# Mutational analysis of a minibinder against a bdelloid F-box protein

The surface covered by the binder lay near the C-terminal end of the target sequence, taken from an F-box domain-containing protein of Bdelloidea. There, a helical segment ran beside an exposed β-strand, with hydrophobic side chains between them.

Target sequence: MSNQLESSDWSSSDKKLSANLEKKMITITIFEDLSNELLFNIFEYFDAYQLHSTFRQLNNRFNSLLTKVRVHFDLDPIPLNEFFSFVLSLNHHQILSFTSRKLEKTRSWLFDNDDVLQQFSKISALTLFDVTYGIINRLHERLPSLKSTLIYVNVAGM

Starting design: MKKFKVRVKYKGKIAEAEVESESAWETLAELMNLIEKHPDGEPIPFGNGEIYSKDLEDIAIKEI

Co-folded model of the target and the binder:
């Protein structure tokens, strides 16, 4: 049987689907031989969304690892149309840190959703760029008992 | 109560202090309230120096 990846007459949509399947096969080939310990070390170089978009639904092994890995959450790379389904799919105990450069300008509506906020109730580190006093106060009002050990804030207008 | 190291940078200058607080989060809230209460141009005593509400660049808080 011929491989669909070699069709020269495919539409743009068909070529995109074929490239996606090839990318998944390459990812499995590269990473499946590695130990779990080495994979967890590699996973630390990915933000949470990048990690899941690369490894989710490749096989049962990777899916199991993704339920156990501690992740660093970066808000900014997540497409808006995927945000709520992605954030709510995570176990809040897995989320170690939260980082954003876009929170104040484009994502401040996130603080209107209690289920989303609770996903970050266990973070140990918070890193915010380009924020004002107002957004910090809103965060403190909504998560007053956050026990983070590390905070970095860069102030807007600099 | 826990101990936190607080570093404030403004206009290229750095001021540091150690504070006792229940969390880094509460420390940040208290610092921001202190800064807001002082008009632009008033020095605010902080650790080994002074900070100003104007030209604030960043704040870093770490448990020690």
């Amino acid at each position: 049987m011929s491989n669909q990846l070699e069709s020269s007459d495919w539409s743009s949509s068909d070529k995109k689907l074929s490239a996606n399947l090839e990318k998944k096969m390459i990812t499995i080939t590269i990473f499946e031989d590695l130990s779990n310990e080495l994979l967890f070390n590699i996973f630390e170089y990915f933000d949470a969304y990048q990690l899941h978009s690369t490894f989710r639904q490749l096989n049962n092994r990777f899916n199991s690892l993704l339920t156990k890995v501690r992740v660093h959450f970066d808000l900014d790379p997540i497409p808006l149309n995927e945000f709520f389904s992605f954030v709510l799919s995570l176990n809040h105990h897995q989320i170690l840190s939260f980082t954003s450069r876009k929170l104040e300008k484009t994502r401040s509506w996130l603080f209107d959703n209690d289920d989303v906020l609770q996903q970050f109730s266990k973070i140990s580190a918070l890193t915010l760029f380009d924020v004002t006093y107002g957004i910090i106060n809103r965060l403190h009002e909504r998560l007053p008992s956050l026990k983070s050990t590390l905070i970095y804030v860069n102030v807007a207008g600099m | 109560m826990k101990k936190f190291k607080v570093r404030v940078k403004y206009k290229g200058k750095i001021a540091e202090a150690e504070v006792e607080s229940e969390s880094a989060w509460e420390t940040l809230a208290e610092l921001m309230n202190l800064i807001e209460k002082h008009p632009d141009g008033e020095p605010i005593p902080f650790g080994n120096g002074e900070i100003y509400s104007k030209d604030l660049e960043d704040i870093a808080i770490k448990e020690i």

All structures and binding outcomes described here were computational predictions, and none was measured experimentally. The binder was 64 residues long, so every residue numbered above 100 belongs to the target.

In the starting design, the binder's first helix laid W25, L28 and M32 against a target patch that included Y133, I136, L139 and I151. Its fifth strand, from E57 to E63, paired with the target backbone between T149 and V155. Each step mutated the working design, the best sequence up to that point, and was judged against it.

## Step 1: E26A and L56A

Engineered into the starting design, E26A and L56A loosened predicted binding. E26, in the helix, had hydrogen-bonded to H140, and L56, in a loop, had rested on V155. Alanine removed the bond and only grazed V155, while M32 lost contact with I136. Either truncation could have been responsible, and neither was kept.

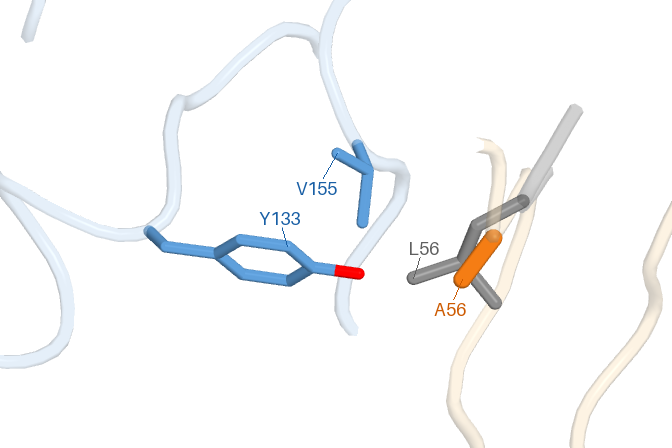
L56A near target Y133 and V155, with the old side chain in gray, the new in orange and target residues in blue. These views use one predicted model apiece and draw its polar contacts as dashes; the text counts only contacts that most of the models share.

## Step 2: N33D, D58E and A60D

Together, N33D, D58E and A60D were a predicted gain for binding. On the fifth strand, D60 hydrogen-bonded to Y152 and N154, which alanine's side chain could not do. The longer E58 bonded to N154 instead of Y152 and reached A156, while D33 merely brushed Y133. Better polar pairing across the strands plausibly helped, and all three mutations were carried forward.

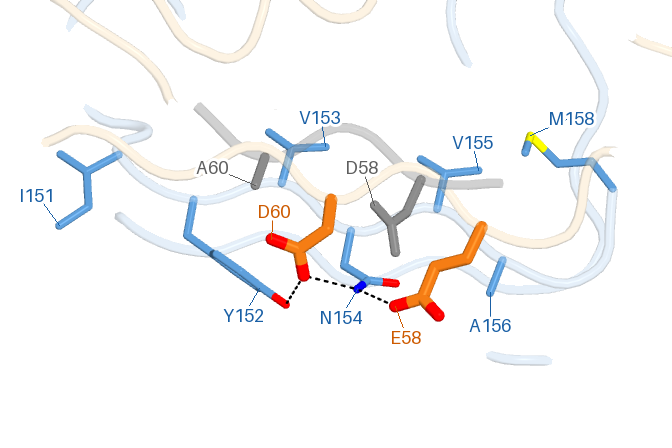
D58E and A60D beside target Y152, N154 and A156.

## Step 3: E36A, E57Y and E58D

When E36A, E57Y and E58D were introduced into the working design, modelled binding declined sharply. Helix position 36 lost its contact with Y133, and position 57 lost the backbone hydrogen bond it had been making to G157. The shorter D58 still bonded to N154 but no longer lay against it or A156. These losses may have added up, and the set was dropped.

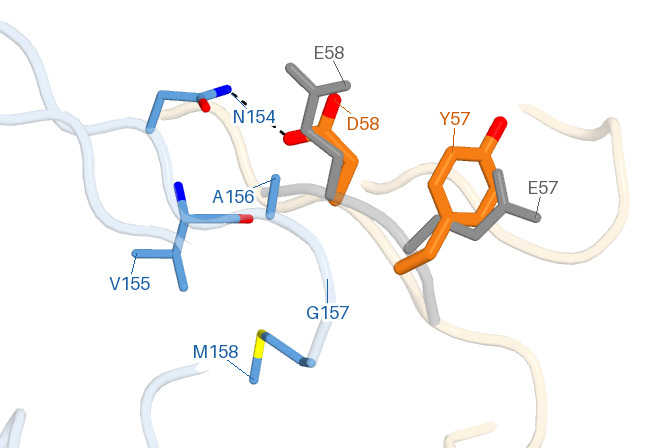
E58D and E57Y along target residues N154 to M158.

## Step 4: L28F, E57R and K62S

Built into the working design, L28F, E57R and K62S greatly weakened predicted binding. L28 had nestled among I136, V153 and V155, E57 had paired with G157, and K62 had leaned on Y152. The variant could not be placed reliably and was discarded. Crowding by phenylalanine was one possible cause, but there were no dependable new contacts to examine.

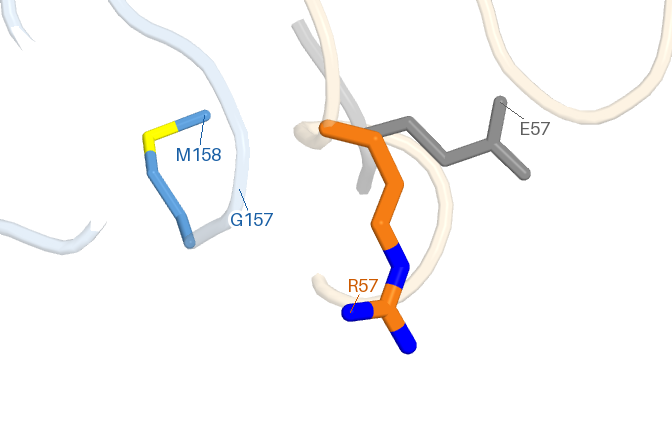
E57R near target G157 and M158, with the variant laid onto the earlier pose.

## Step 5: K2Q and E36N

K2Q with E36N was a loss for computed binding. Position 2, in the first strand, had no stable target contact before or after. Asparagine at 36 lost the contact with Y133, as alanine had, suggesting that glutamate's reach was useful. F4 newly met T149, but the working design stayed unchanged.

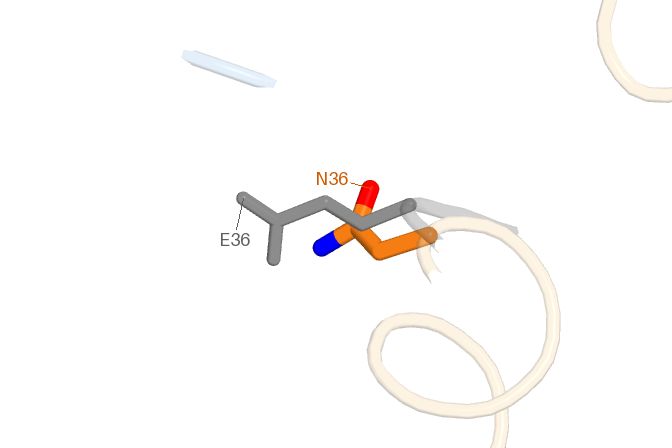
E36N, with the old binder laid onto the new pose and no target residue near enough to draw.

## Step 6: A29K and P45K

When A29K and P45K were introduced, predicted binding improved. Alanine at helix position 29 had no persistent contact in the working design, whereas lysine reached H140 and hydrogen-bonded to N137. Position 45, in the third strand, remained outside the interface, and D60 eased away from Y152. K29 was the likelier contributor, although it was not tested alone, and both mutations were retained.

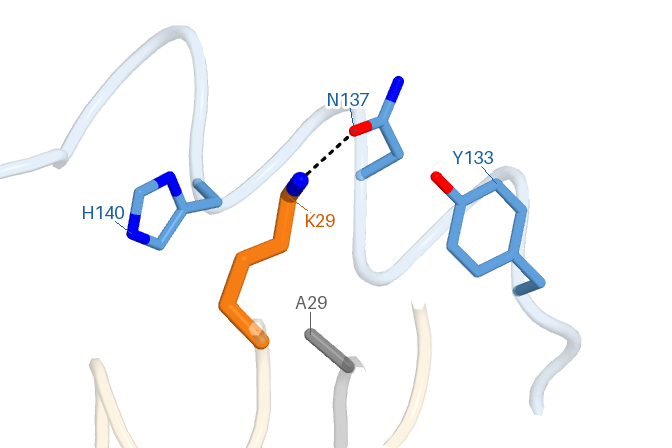
A29K beside target Y133, N137 and H140.

## Step 7: L28V, K29Y and E57D

Engineered into the working design, L28V, K29Y and E57D roughly preserved modelled binding. In a shifted pose, the smaller V28 held V153 but lost I136 and I151. Y29 kept lysine's partners and added a hydrogen bond to Y133, while the backbone at 57 switched from V155 to G157. Gains and losses may have cancelled, and the mutations were not adopted.

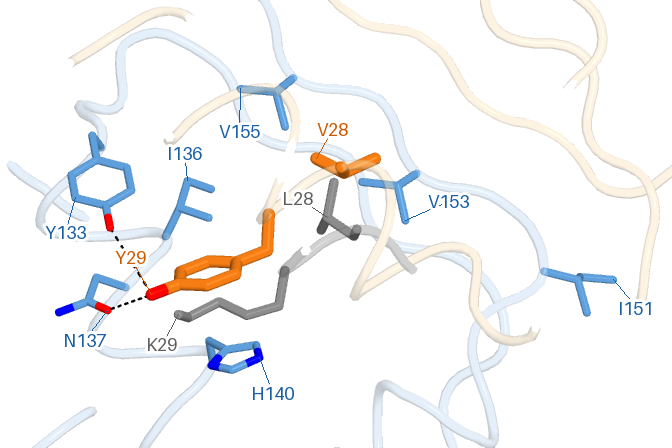
K29Y and L28V among target Y133, I136, N137, H140 and V153.

## Step 8: S23F, L28Y and L56Y

S23F, L28Y and L56Y were a large predicted loss for binding. Phenylalanine at loop position 23 could not reproduce serine's hydrogen bond to the L146 backbone, and Y56 left V155. Y28 still met hydrophobic residues, but the binder moved and W25 lost its bond to the L143 backbone. The added bulk probably fitted poorly, and the variant was set aside.

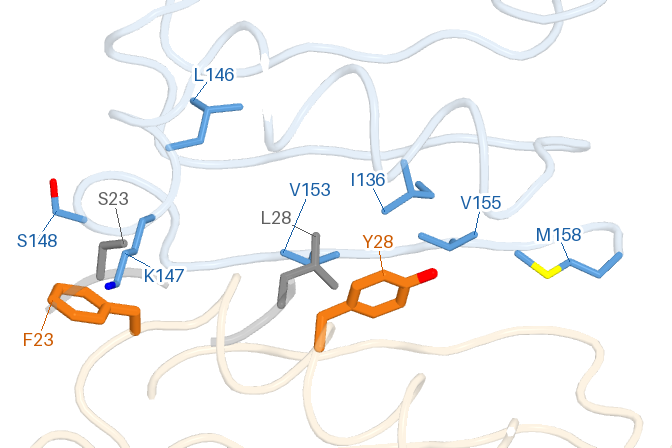
L28Y and S23F near target I136, L146, K147, V153 and V155.

## Step 9: W25I, M32R and D33N

With W25I, M32R and D33N introduced into the helix, computed binding fell steeply. W25 had contacted L126, L139, H140, L146 and I151, M32 had covered Y133 and I136, and D33 had hydrogen-bonded to Y133. No trustworthy arrangement of the complex emerged, so any penalty for shrinking W25 or placing a charge beside I136 remained conjecture. None of the mutations was kept.

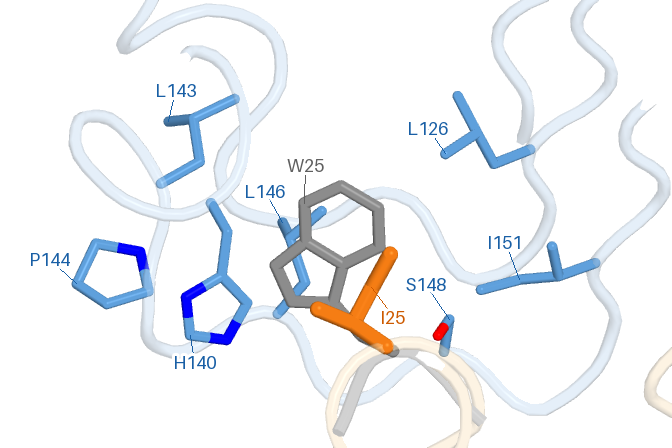
W25I near target L126, H140, L143 and L146, with the variant laid onto the earlier pose.

## Step 10: W25I, D60F and E63S

Added to the working design, W25I, D60F and E63S greatly loosened predicted binding. I25 lost L126 and L139 and, lacking the indole NH, the hydrogen bond to L143. F60 settled against L150 and Y152, where aspartate had by then made little contact, and S63 preserved the backbone pairing with T149. Removing tryptophan seemed the likeliest cause, and the set was rejected.

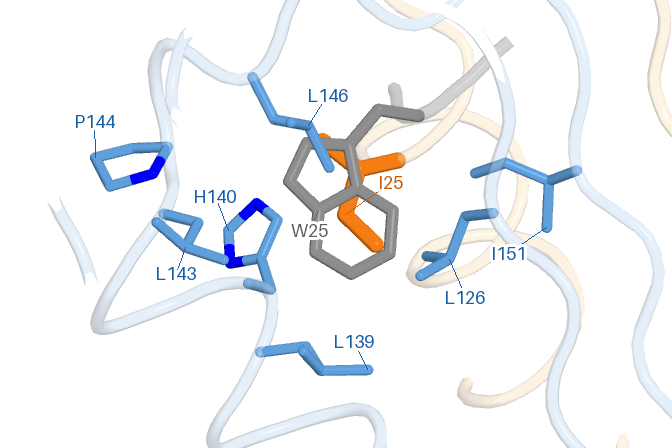
W25I among target L126, L139, H140, L143, L146 and I151.

## Step 11: F4V, E26N and I44V

F4V, E26N and I44V were a gain for modelled binding. N26 kept the hydrogen bond to H140 and also touched K147. In the first strand, V4 gave up phenylalanine's glancing contacts with S148 and T149, while position 44, in the third, stayed outside the interface. The pose shifted, bringing W25 against K147 and L150 and L28 against V155, as A24 released S148 and T149. This reseating may have mattered more than any single side chain, and all three mutations entered the working design.

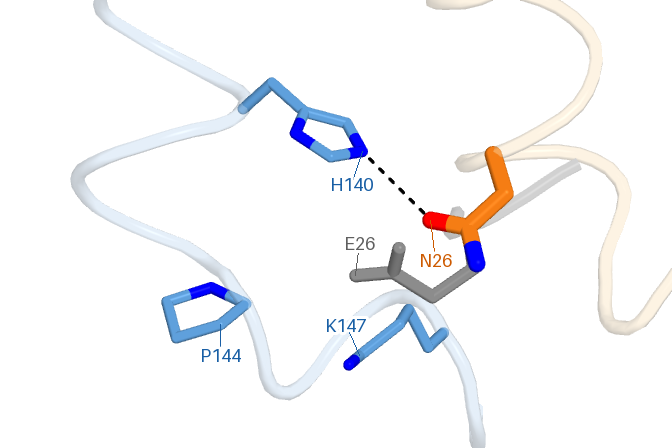
E26N beside target H140, P144 and K147.

## Step 12: L28A and E58L

When L28A and E58L were introduced, predicted binding declined severely. Alanine was presumably too short to bridge I136, V153 and V155 as L28 had, and leucine could not supply E58's side-chain hydrogen bond to N154. The variant's placement was too uncertain to confirm either explanation, and it was abandoned.

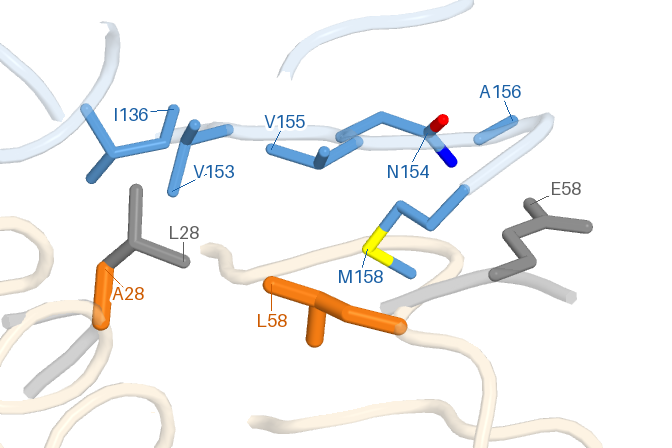
E58L and L28A near target I136, V153, N154 and V155, with the variant laid onto the earlier pose.

## Step 13: S23A, D60L and K62R

Engineered into the working design, S23A, D60L and K62R made computed binding much weaker. L60 touched L150 and Y152 but forfeited the hydrogen bonds to Y152 and N154 that D60 had regained. R62 left Y152, A23 left K147, and W25 lost its bond to L143. The missing polar contacts probably contributed, and the mutations were not retained.

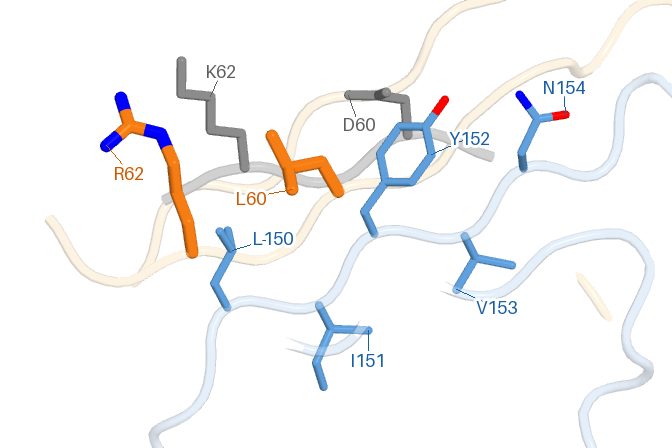
D60L and K62R along target residues L150 to N154.

## Step 14: W25F, K29L and D60E

W25F, K29L and D60E were a heavy loss for predicted binding. F25 and L29 made broad contact in a shifted pose, but their respective hydrogen bonds to L143 and N137 were gone. E60 kept its charge yet exchanged the bonds to Y152 and N154 for contact with L150. Packing apparently could not replace well-placed polar groups, and the working design stood.

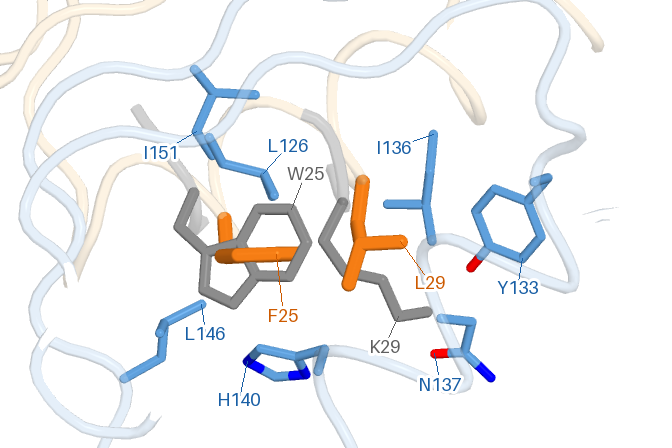
W25F and K29L among target L126, Y133, I136, N137 and H140.

## Step 15: D33Y, L56N and K62P

On introduction of D33Y, L56N and K62P, modelled binding dropped sharply. Y33 held Y133 only through a backbone hydrogen bond, and N56 lost leucine's contact with M158. P62 touched A125 and Y152, but proline suits β-strands poorly and may have encouraged the accompanying change of pose, in which W25 lost its bond to L143. This variant was also discarded.

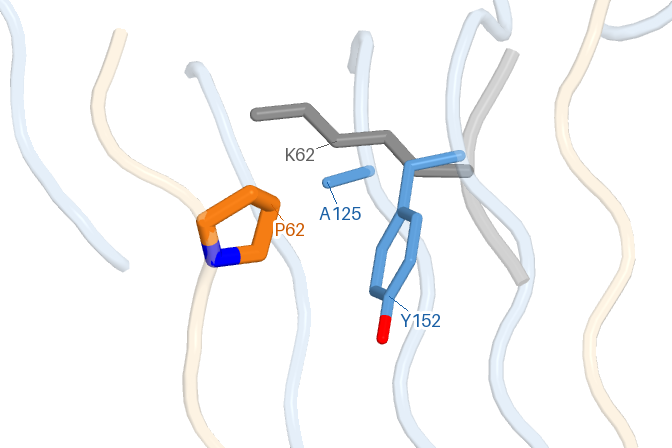
K62P near target A125 and Y152, with the old binder laid onto the new pose.

## Step 16: S23F and K29R

Built into the working design, S23F and K29R greatly loosened predicted binding. F23 kept K147 and added S148, while R29 kept N137 and H140 and added I136, so the local contacts did not explain the result. W25, however, traded its hydrogen bond to L143 for one to H140, hinting at a less favorable seating. Neither mutation was kept.

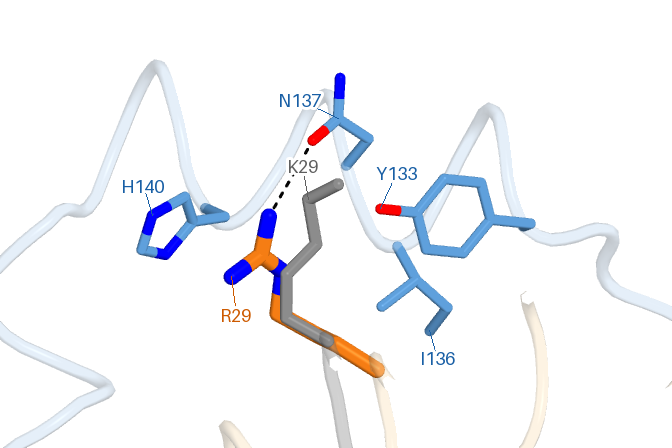
K29R beside target Y133, I136, N137 and H140.

## The resulting design

The best design overall came from step 11. It carried F4V, E26N, A29K, N33D, I44V, P45K, D58E and A60D, and was predicted to bind far better than the starting design, with a confidently modelled interface.

Final sequence: MKKVKVRVKYKGKIAEAEVESESAWNTLKELMDLIEKHPDGEPVKFGNGEIYSKDLEEIDIKEI

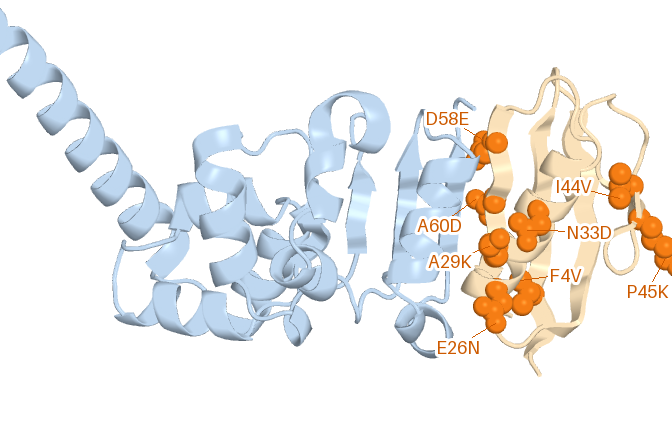
The whole final complex, with the target in pale blue, the binder in pale orange and side chains that differ from the start as orange spheres.

## What the target wanted from a binder

Because mutations always came in groups, preferences at single positions were inferences. On the binder's helix, the predictions favored tryptophan at 25, which combined hydrophobic contact with L126, L139 and L146 with a hydrogen bond to the L143 backbone. Position 28 suited a medium aliphatic side chain, and methionine at 32 covered Y133 and I136. Around them, N26 bonded to H140, K29 bonded to N137, and D33 and E36 engaged Y133. Valine at 28 and tyrosine at 29 were tolerated in combination.

On the fifth strand, the predictions favored backbone pairing of positions 57, 59, 61 and 63 with G157, V155, V153 and I151, two residues further along the target than at the start. Glutamate at 58 and aspartate at 60 supplied hydrogen bonds to the face bearing Y152 and N154, flanked by K62 against Y152 and the loop's L56 against M158.

The predictions argued against replacing W25, placing alanine or an aromatic ring at 28, adding bulk at 23, shortening E36, or putting proline in the pairing strand. They also disfavored variants that exchanged the hydrogen-bonding side chains at 29, 58 or 60 for purely hydrophobic ones, even where new packing appeared.